Scientist: What is the target, and which part of it does the antibody face?

Colleague: It is eL27, a protein of the large ribosomal subunit, with the sequence from therian mammals. The binder is an antibody Fv, one heavy and one light variable domain. None of these antibodies has been made or tested: the structures, and every effect on binding, are computed predictions.

Target eL27: MGKFMKPGKVALVLAGHYSGGKAIIMKNIDDGTSDRPYSHSLVAGIDCYPRKAIAAMGKKKIAKRSKIKSFVTVYNYNHLMPTRYSVDIPLNKTVISKDVFRDPALKRKARREVKVKFEERYKTGKNKWFFQKLWF

Starting reference, heavy and light chains: VH: EVQLVESGGGLVQPGGSLRLSCAASGFTISNFDLSWVRQAPGKGLEWVSLIEKDDGSTYYADSVKGRFTISRDNSKNTLYLQMNSLRAEDTAVYYCARDKVTDDYAPSDVWGQGTLVTVSS VL: DIQMTQSPSSLSASVGDRVTITCQASQDISSPLNWYQQKPGKAPKLLIYDASSLYTGVPSRFSGSGSGTDFTFTISSLQPEDIATYYCQQSLTVRSTFGQGTKVEIK

Backbone model:
Amino acid sequence: MGKFMKPGKVALVLAGHYSGGKAIIMKNIDDGTSDRPYSHSLVAGIDCYPRKAIAAMGKKKIAKRSKIKSFVTVYNYNHLMPTRYSVDIPLNKTVISKDVFRDPALKRKARREVKVKFEERYKTGKNKWFFQKLWF
Amino acid sequence: EVQLVESGGGLVQPGGSLRLSCAASGFTISNFDLSWVRQAPGKGLEWVSLIEKDDGSTYYADSVKGRFTISRDNSKNTLYLQMNSLRAEDTAVYYCARDKVTDDYAPSDVWGQGTLVTVSS
Amino acid sequence: DIQMTQSPSSLSASVGDRVTITCQASQDISSPLNWYQQKPGKAPKLLIYDASSLYTGVPSRFSGSGSGTDFTFTISSLQPEDIATYYCQQSLTVRSTFGQGTKVEIK
């Protein structure tokens, strides 16, 4: 199997609840698994996008508008459209793994890890395109 | 100074194979995404394939997937397109292009002059 | 894949005229849209990148605008050397796509 999408690549989500959103490839399973005998990817993405804030706002209002709701899920390759772009957000791969789907507490921890890292990156002003909502 | 030169085009029968080369000068190809774009006679531009800088991830148009293989040789500063199981609809001028990828955009800023591939029985 | 619909397919204008070409994406692509000029028998040349940024060495009579799905390319005062076919290209996705092209001629 080739190098379809490397970890860190940003893809557009084409199907499901998060359709129209952007997600980061965490891990590819090019040859599938016994329970998913097709190519699929573990992804981390944005469910609710942050709102713009300006310097004239107080610290409390800026913090509220900078909140991000995240998701962690698995998609078939055909439900993802790879973009030219990658992000270097340091997501903890031991926390964000396929094993989280076996335990709701692990899944909540993984989503929290993604949320914290996305909010940290958003506040730096880097990767602005990734944090902007696309309209379908 | 910065230049791409394609070669290896020609006349080939359907089902045949051909390998295109794209020699780069004035820059290091591993620092850029590289693409093949084709143009059938009298028609518009059609993206064919891409190889990404660094680790060399590859992508293909559906019309060529499974038949064409993009590759590069960094020591020769050369991009390749191996074309197998050629069809009449593959007849086109094939351009190689350098893609300047940033955080925000990815234009093709350098193009070769093209090499003609004709697939005819 | 994202379809790029370019219009018109051809046009004729006089030297000095303002020329406008449009490009519409089948879905929101934000701003990574590029414009290329191709003269007969020659390779394409980059004119505009990221919807509105002028590439180095390109005359200021060329400009671009738009975001999302609707993009416009303008030649403010057409010159004889501007006879060419113009293409838009979305470069958001790895499977990038070109418009069908607009052939520009002098009356």

Scientist: How should I read the residue numbers, and what does the site look like?

Colleague: Count straight along each chain. Antibody residues always carry "heavy" or "light"; all others belong to eL27. The site is strongly basic, with Lys3, Lys9 and Arg84, but it also has greasy and aromatic surface: Phe4, Met81, Pro82, Tyr85, Trp129, Leu134, Trp135 and Phe136. In the starting model, heavy Asp33 and Asp99 form salt bridges with Arg84, and heavy Glu52 forms one with Lys9. The light chain covers much of the greasy part.

Scientist: The first design combines heavy G56S and Y59F, both in CDR-H2. What do the old residues do?

Colleague: Heavy Gly56 only brushes Lys3, while heavy Tyr59 lies against Phe4 and Pro82. The pair is predicted to be harmless, level with the reference, which stays as it is. Heavy Phe59 keeps Phe4 but loses Pro82, and heavy Ser56 finds no steady partner. Probably the retained aromatic ring preserves most of what matters.

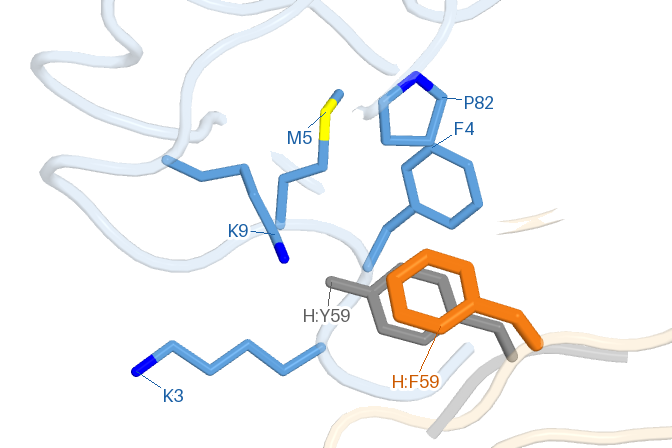
Heavy Y59F near Lys3, Phe4, Met5, Lys9 and Pro82, with the old side chain gray, the new one orange and the target blue. These views use one predicted model apiece and draw its polar contacts as dashes; the text follows the consensus of the predictions, so the two can differ.

Scientist: Next come heavy D99P, in CDR-H3, and light S30A, in CDR-L1. What is at stake?

Colleague: Heavy Asp99 packs on Arg84 and forms a salt bridge with it. Light Ser30 makes only slight contact with Trp129, Gln132 and Leu134. Together the substitutions are predicted to be severely damaging, so neither is kept. The model is too uncertain to read new contacts from. Proline cannot supply the lost negative charge, a likely part of the problem, though the design does not separate the two changes.

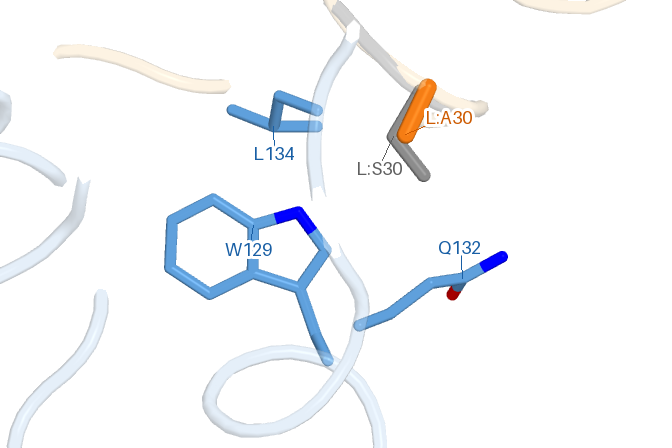
Light S30A near Trp129, Gln132 and Leu134.

Scientist: What about heavy L34F, in CDR-H1, with light V94T, in CDR-L3?

Colleague: Heavy Leu34 has no steady contact with the target. Light Val94 packs on Pro82, Thr83 and Arg84, and its backbone hydrogen-bonds to the backbone of Pro82. This design is tolerated, ranking about equal to the reference, which does not change. Light Thr94 keeps every one of those contacts, plausibly because it is close to valine in size.

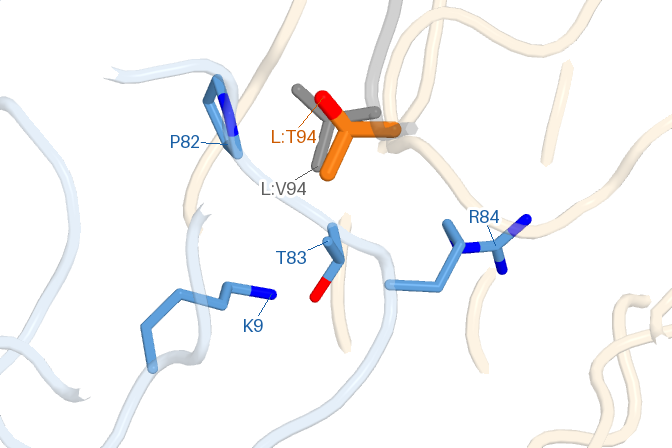
Light V94T near Lys9, Pro82, Thr83 and Arg84.

Scientist: The same light position appears again, as V94F, alongside heavy E52Y in CDR-H2. What does the heavy residue do?

Colleague: Heavy Glu52 holds the salt bridge with Lys9; light Val94 has the contacts just described. The design ranks far lower than the reference and is dropped. No dependable arrangement emerges from the prediction. Tyrosine has no negative charge to offer Lys9, which may contribute, but the larger light Phe94 could be at fault too.

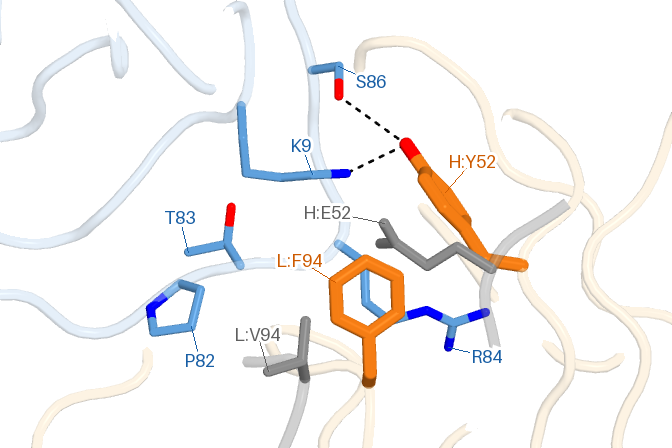
Light V94F and heavy E52Y near Lys9, Pro82, Thr83, Arg84 and Ser86.

Scientist: Now heavy L50N, in CDR-H2, and light D28E, in CDR-L1. Where do they sit?

Colleague: Heavy Leu50 packs on Arg84. Light Asp28 packs on Leu134 and Trp135, and its side chain hydrogen-bonds to the backbone of Trp135. The pair is inferior by the score, and the reference stands. Heavy Asn50 hardly reaches Arg84, and light Glu28 keeps its packing but loses the hydrogen bond. Heavy Tyr59 also comes off Pro82, and light Gln27 off Phe136. Asparagine is smaller and more polar than leucine, which may weaken the packing; the share due to each substitution is unknown.

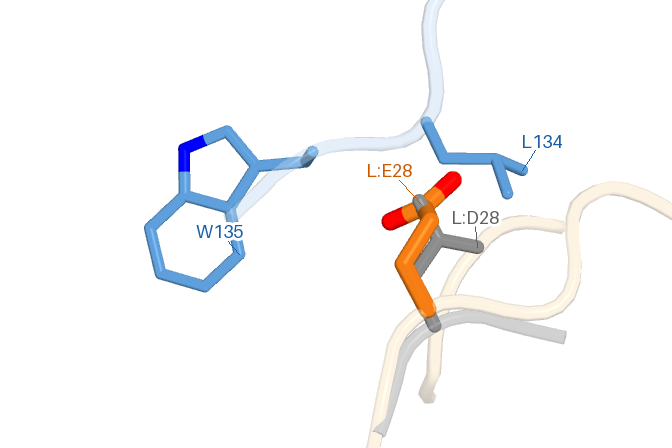
Light D28E near Leu134 and Trp135.

Scientist: How about heavy Y105N and light S91D, both in third CDR loops?

Colleague: Heavy Tyr105 touches Tyr85 lightly, and light Ser91 hydrogen-bonds to Tyr85 through its backbone. The combination is predicted to be badly harmful and is not carried forward. With no trustworthy placement of the new residues, the contacts cannot explain why.

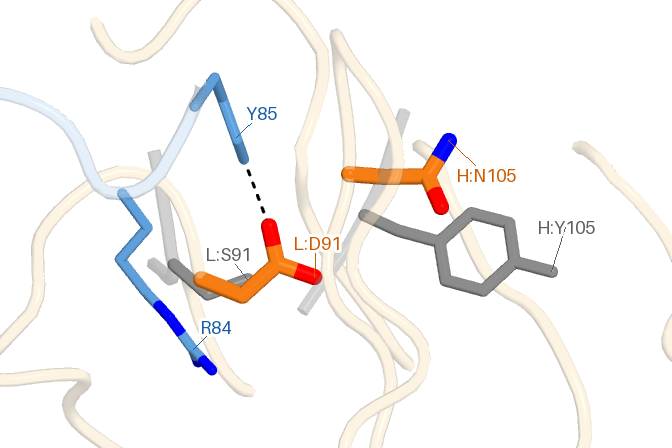
Light S91D and heavy Y105N near Arg84 and Tyr85.

Scientist: Then heavy D55I, in CDR-H2, with light P32R, in CDR-L1. What do they replace?

Colleague: Heavy Asp55 makes a backbone hydrogen bond to Lys3, and light Pro32 grazes Tyr85. The design is predicted to be helpful, so both substitutions enter the reference. Heavy Ile55 now packs on Lys6, and light Arg32 spreads over Tyr85 and Trp129. Arginine's greater length probably helps it cover both rings, but the gain belongs to the pair.

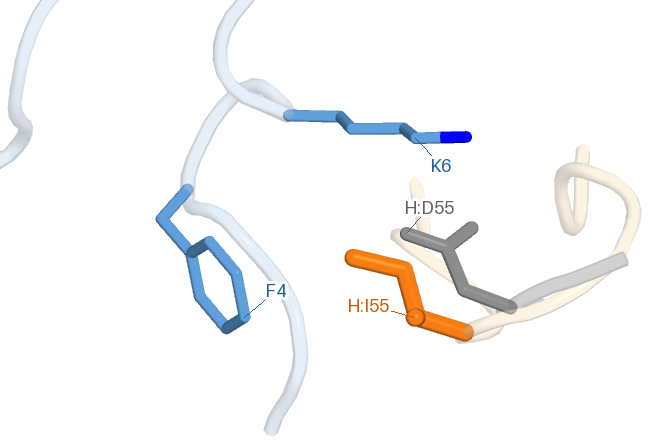
Heavy D55I near Phe4 and Lys6.

Scientist: With those two in place, what happens with heavy D104W and light T93F, in the third CDR loops?

Colleague: Heavy Asp104 makes slight contact with Tyr85, and light Thr93 packs on Met81. The new design is superior by the score and becomes the reference. Heavy Trp104 stacks up contact with Trp129, while light Phe93 packs on Leu12, Met81 and Thr83. Larger aromatic side chains plausibly suit this greasy surface, though the prediction does not say which one earns the improvement.

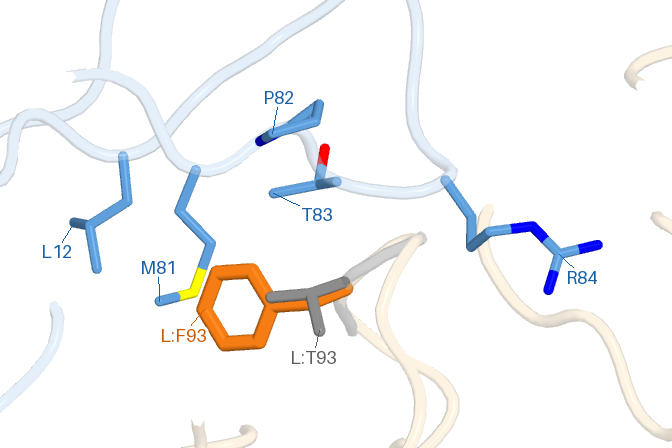
Light T93F near Leu12, Met81, Pro82, Thr83 and Arg84.

Scientist: Next, heavy D103E and P107A, both in CDR-H3?

Colleague: Heavy Asp103 barely meets Tyr85, and heavy Pro107 has no steady contact. The pair is predicted to be advantageous, and both changes are kept. Heavy Glu103 hydrogen-bonds to Asn127, at both its side chain and its backbone, perhaps because glutamate is longer than aspartate. Elsewhere, heavy Asp54 gains a salt bridge with Lys6 and light Leu92 packs on Leu134, while heavy Trp104 loses its packing on Trp129. Heavy Ala107 still touches nothing.

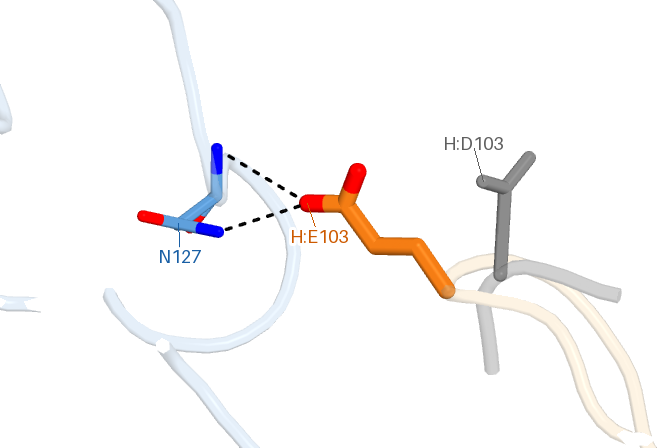
Heavy D103E near Asn127.

Scientist: Against that updated reference, what do heavy S57G, in CDR-H2, and light R32I do?

Colleague: Heavy Ser57's side chain hydrogen-bonds to the backbone of Phe4; light Arg32 covers Tyr85 and Trp129. This design ranks lower, and the reference is unchanged. Heavy Gly57 has no side chain with which to make that bond, and light Ile32 keeps Tyr85 but not Trp129. Heavy Tyr59 picks up a bond to the Phe4 backbone, yet heavy Asp54 loses its salt bridge with Lys6. Either substitution could be responsible.

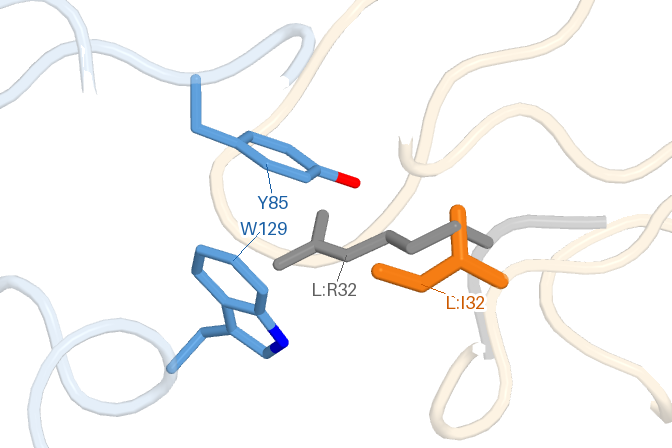
Light R32I near Tyr85 and Trp129.

Scientist: Light S30A returns, now with light S91R. What changes?

Colleague: Light Ser30 lightly touches Trp129 and Leu134, and light Ser91 has its backbone hydrogen bond to Tyr85. The pair is predicted to be severely harmful and goes no further. Light Ala30 keeps the same faint contacts. Light Arg91 loses the bond and sits close to Arg84, so repulsion between like charges is a reasonable suspect.

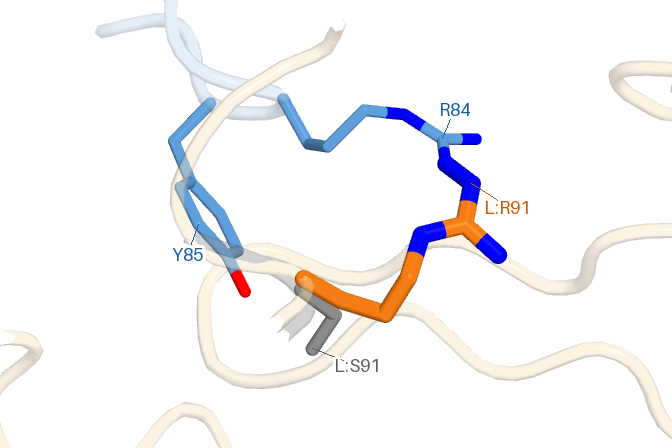
Light S91R near Arg84 and Tyr85.

Scientist: What of heavy T102F and E103L, side by side in CDR-H3?

Colleague: Heavy Thr102 brushes Tyr85, and heavy Glu103 holds Asn127. The design is predicted to be damaging, so the reference keeps threonine and glutamate. Heavy Phe102 finds no steady contact, and heavy Leu103 only skims Tyr85. Leucine's side chain cannot hydrogen-bond to Asn127, a likely cost. Heavy Ala106 also loses its contacts with Tyr85, and heavy Asp54 its salt bridge.

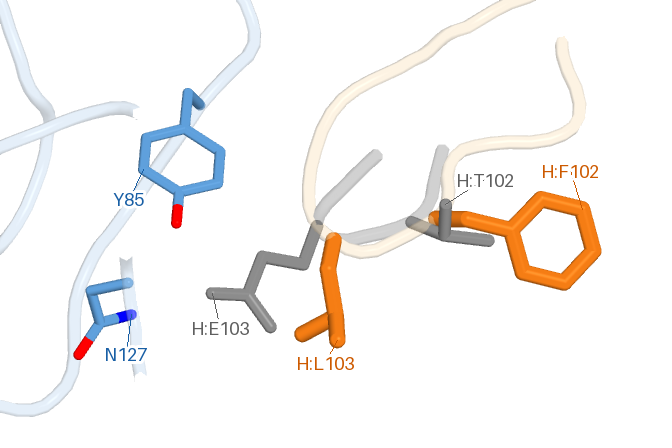
Heavy E103L and T102F near Tyr85 and Asn127.

Scientist: Light D28E comes back with light R32E. How does that pair behave?

Colleague: Light Asp28 packs on Leu134 and Trp135 and bonds to the backbone of Trp135; light Arg32 covers Tyr85 and Trp129. The combination is far inferior by the score and is rejected. Light Glu28 again keeps the packing without the bond. Light Glu32 packs on and hydrogen-bonds to Tyr85 but leaves Trp129, perhaps because it is shorter than arginine. Heavy Ala106 and light Ser91 lose their bonds to Tyr85 as well.

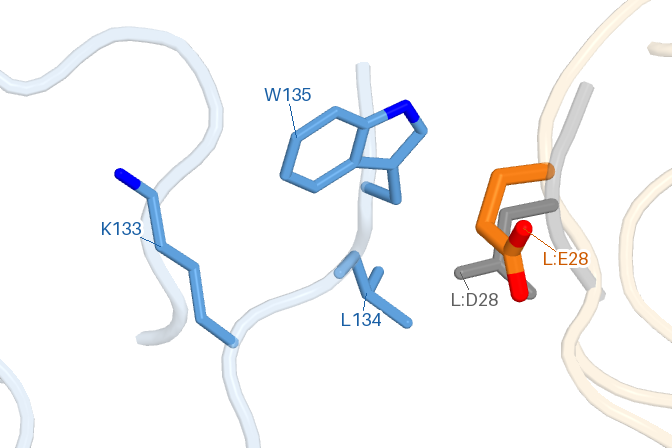
Light D28E near Lys133, Leu134 and Trp135.

Scientist: And heavy S57T with heavy W104D?

Colleague: Heavy Ser57 bonds to the Phe4 backbone, and heavy Trp104 now touches Tyr85 only lightly. The two are predicted to be harmless, with no real change in rank, and the reference stays put. Heavy Thr57 keeps the bond, as expected from its hydroxyl group, and heavy Asp104 has the same slight contact as tryptophan. So the large ring at heavy 104 appears dispensable here.

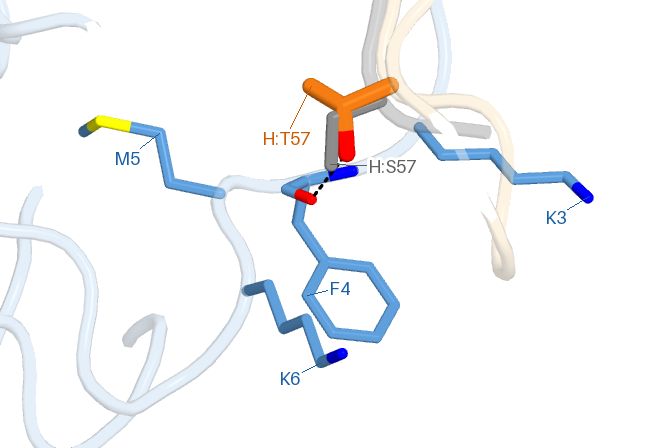
Heavy S57T near Lys3, Phe4, Met5 and Lys6.

Scientist: Heavy S57L and light F93I?

Colleague: Heavy Ser57 has that same bond, and light Phe93 packs on Leu12, Met81 and Thr83. Together they are predicted to be harmful, and neither is adopted. Heavy Leu57, unable to hydrogen-bond through its side chain, has no steady contact. Light Ile93 keeps Leu12 and Met81 but loses Thr83, perhaps because it is smaller. The salt bridge from heavy Asp54 to Lys6 disappears too.

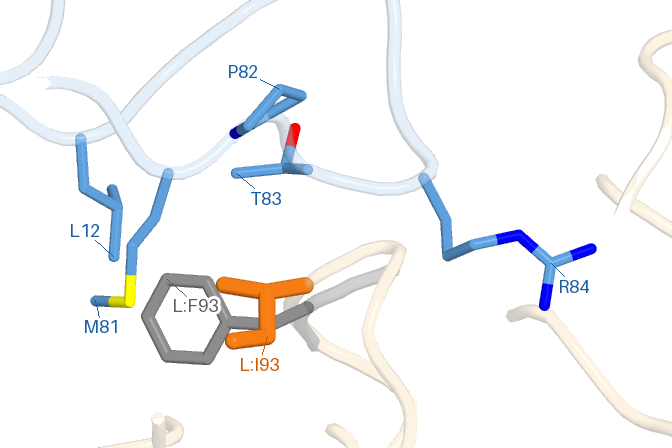
Light F93I near Leu12, Met81, Pro82, Thr83 and Arg84.

Scientist: What about light D28W with light V94R?

Colleague: Light Asp28 has its packing and its bond to Trp135, and light Val94 packs on Pro82 and Arg84 with a backbone bond to Pro82. This design ranks far below the reference, which remains in place. Light Trp28 still packs but loses the bond. Light Arg94 also packs, without the backbone bond, and it brings positive charge to Arg84, a plausible penalty. Heavy Asp54, Ile55 and Ser57 lose their contacts with Lys6 and Phe4.

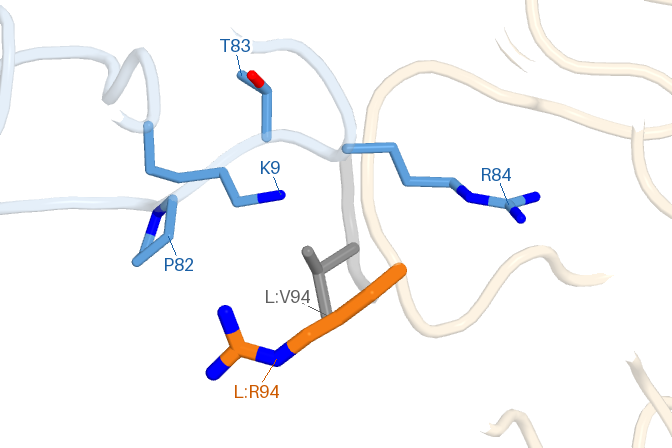
Light V94R near Lys9, Pro82, Thr83 and Arg84.

Scientist: Which design is the overall best?

Colleague: The reference set by heavy D103E and P107A. It also carries heavy D55I and D104W and light P32R and T93F, and it is predicted to be far superior to the start.

Final heavy and light chains: VH: EVQLVESGGGLVQPGGSLRLSCAASGFTISNFDLSWVRQAPGKGLEWVSLIEKDIGSTYYADSVKGRFTISRDNSKNTLYLQMNSLRAEDTAVYYCARDKVTEWYAASDVWGQGTLVTVSS VL: DIQMTQSPSSLSASVGDRVTITCQASQDISSRLNWYQQKPGKAPKLLIYDASSLYTGVPSRFSGSGSGTDFTFTISSLQPEDIATYYCQQSLFVRSTFGQGTKVEIK

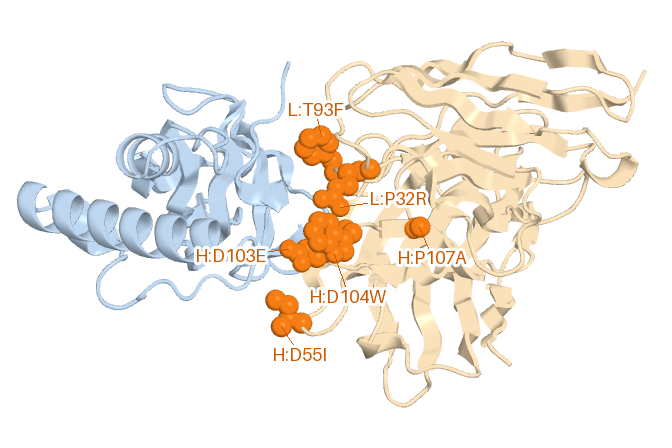
The whole final complex, target pale blue and binder pale orange, with side chains that differ from the start as orange spheres.

Scientist: So what does this target want from a binder?

Colleague: The predictions favor negative charge against the basic patches: heavy Asp33 and Asp99 at Arg84, heavy Glu52 at Lys9 and heavy Asp54 at Lys6. Losing the charge at heavy 99 or 52 coincides with a large drop, though always beside a second substitution.

Scientist: And hydrogen bonds?

Colleague: Heavy 57 wants a small hydroxyl side chain for the Phe4 backbone: serine and threonine serve, while the designs with glycine or leucine fall. Heavy Glu103 suits Asn127. Light Asp28 looks worth keeping, since every replacement loses its bond to Trp135 in a lower-ranked design.

Scientist: Where does bulk belong?

Colleague: At light 93, where phenylalanine covers Leu12, Met81 and Thr83, and at light 32, where arginine spans Tyr85 and Trp129. Heavy 59 favors an aromatic ring, and heavy 50 seems to favor a greasy side chain. Light 94 accepts valine or threonine, but phenylalanine and arginine there both appear in much weaker designs.

Scientist: What should a designer avoid?

Colleague: Added positive charge beside Arg84, and changes at light Ser91, where both aspartate and arginine accompany steep losses. Most of these substitutions were tried in pairs, so these are leanings for single positions, not proof.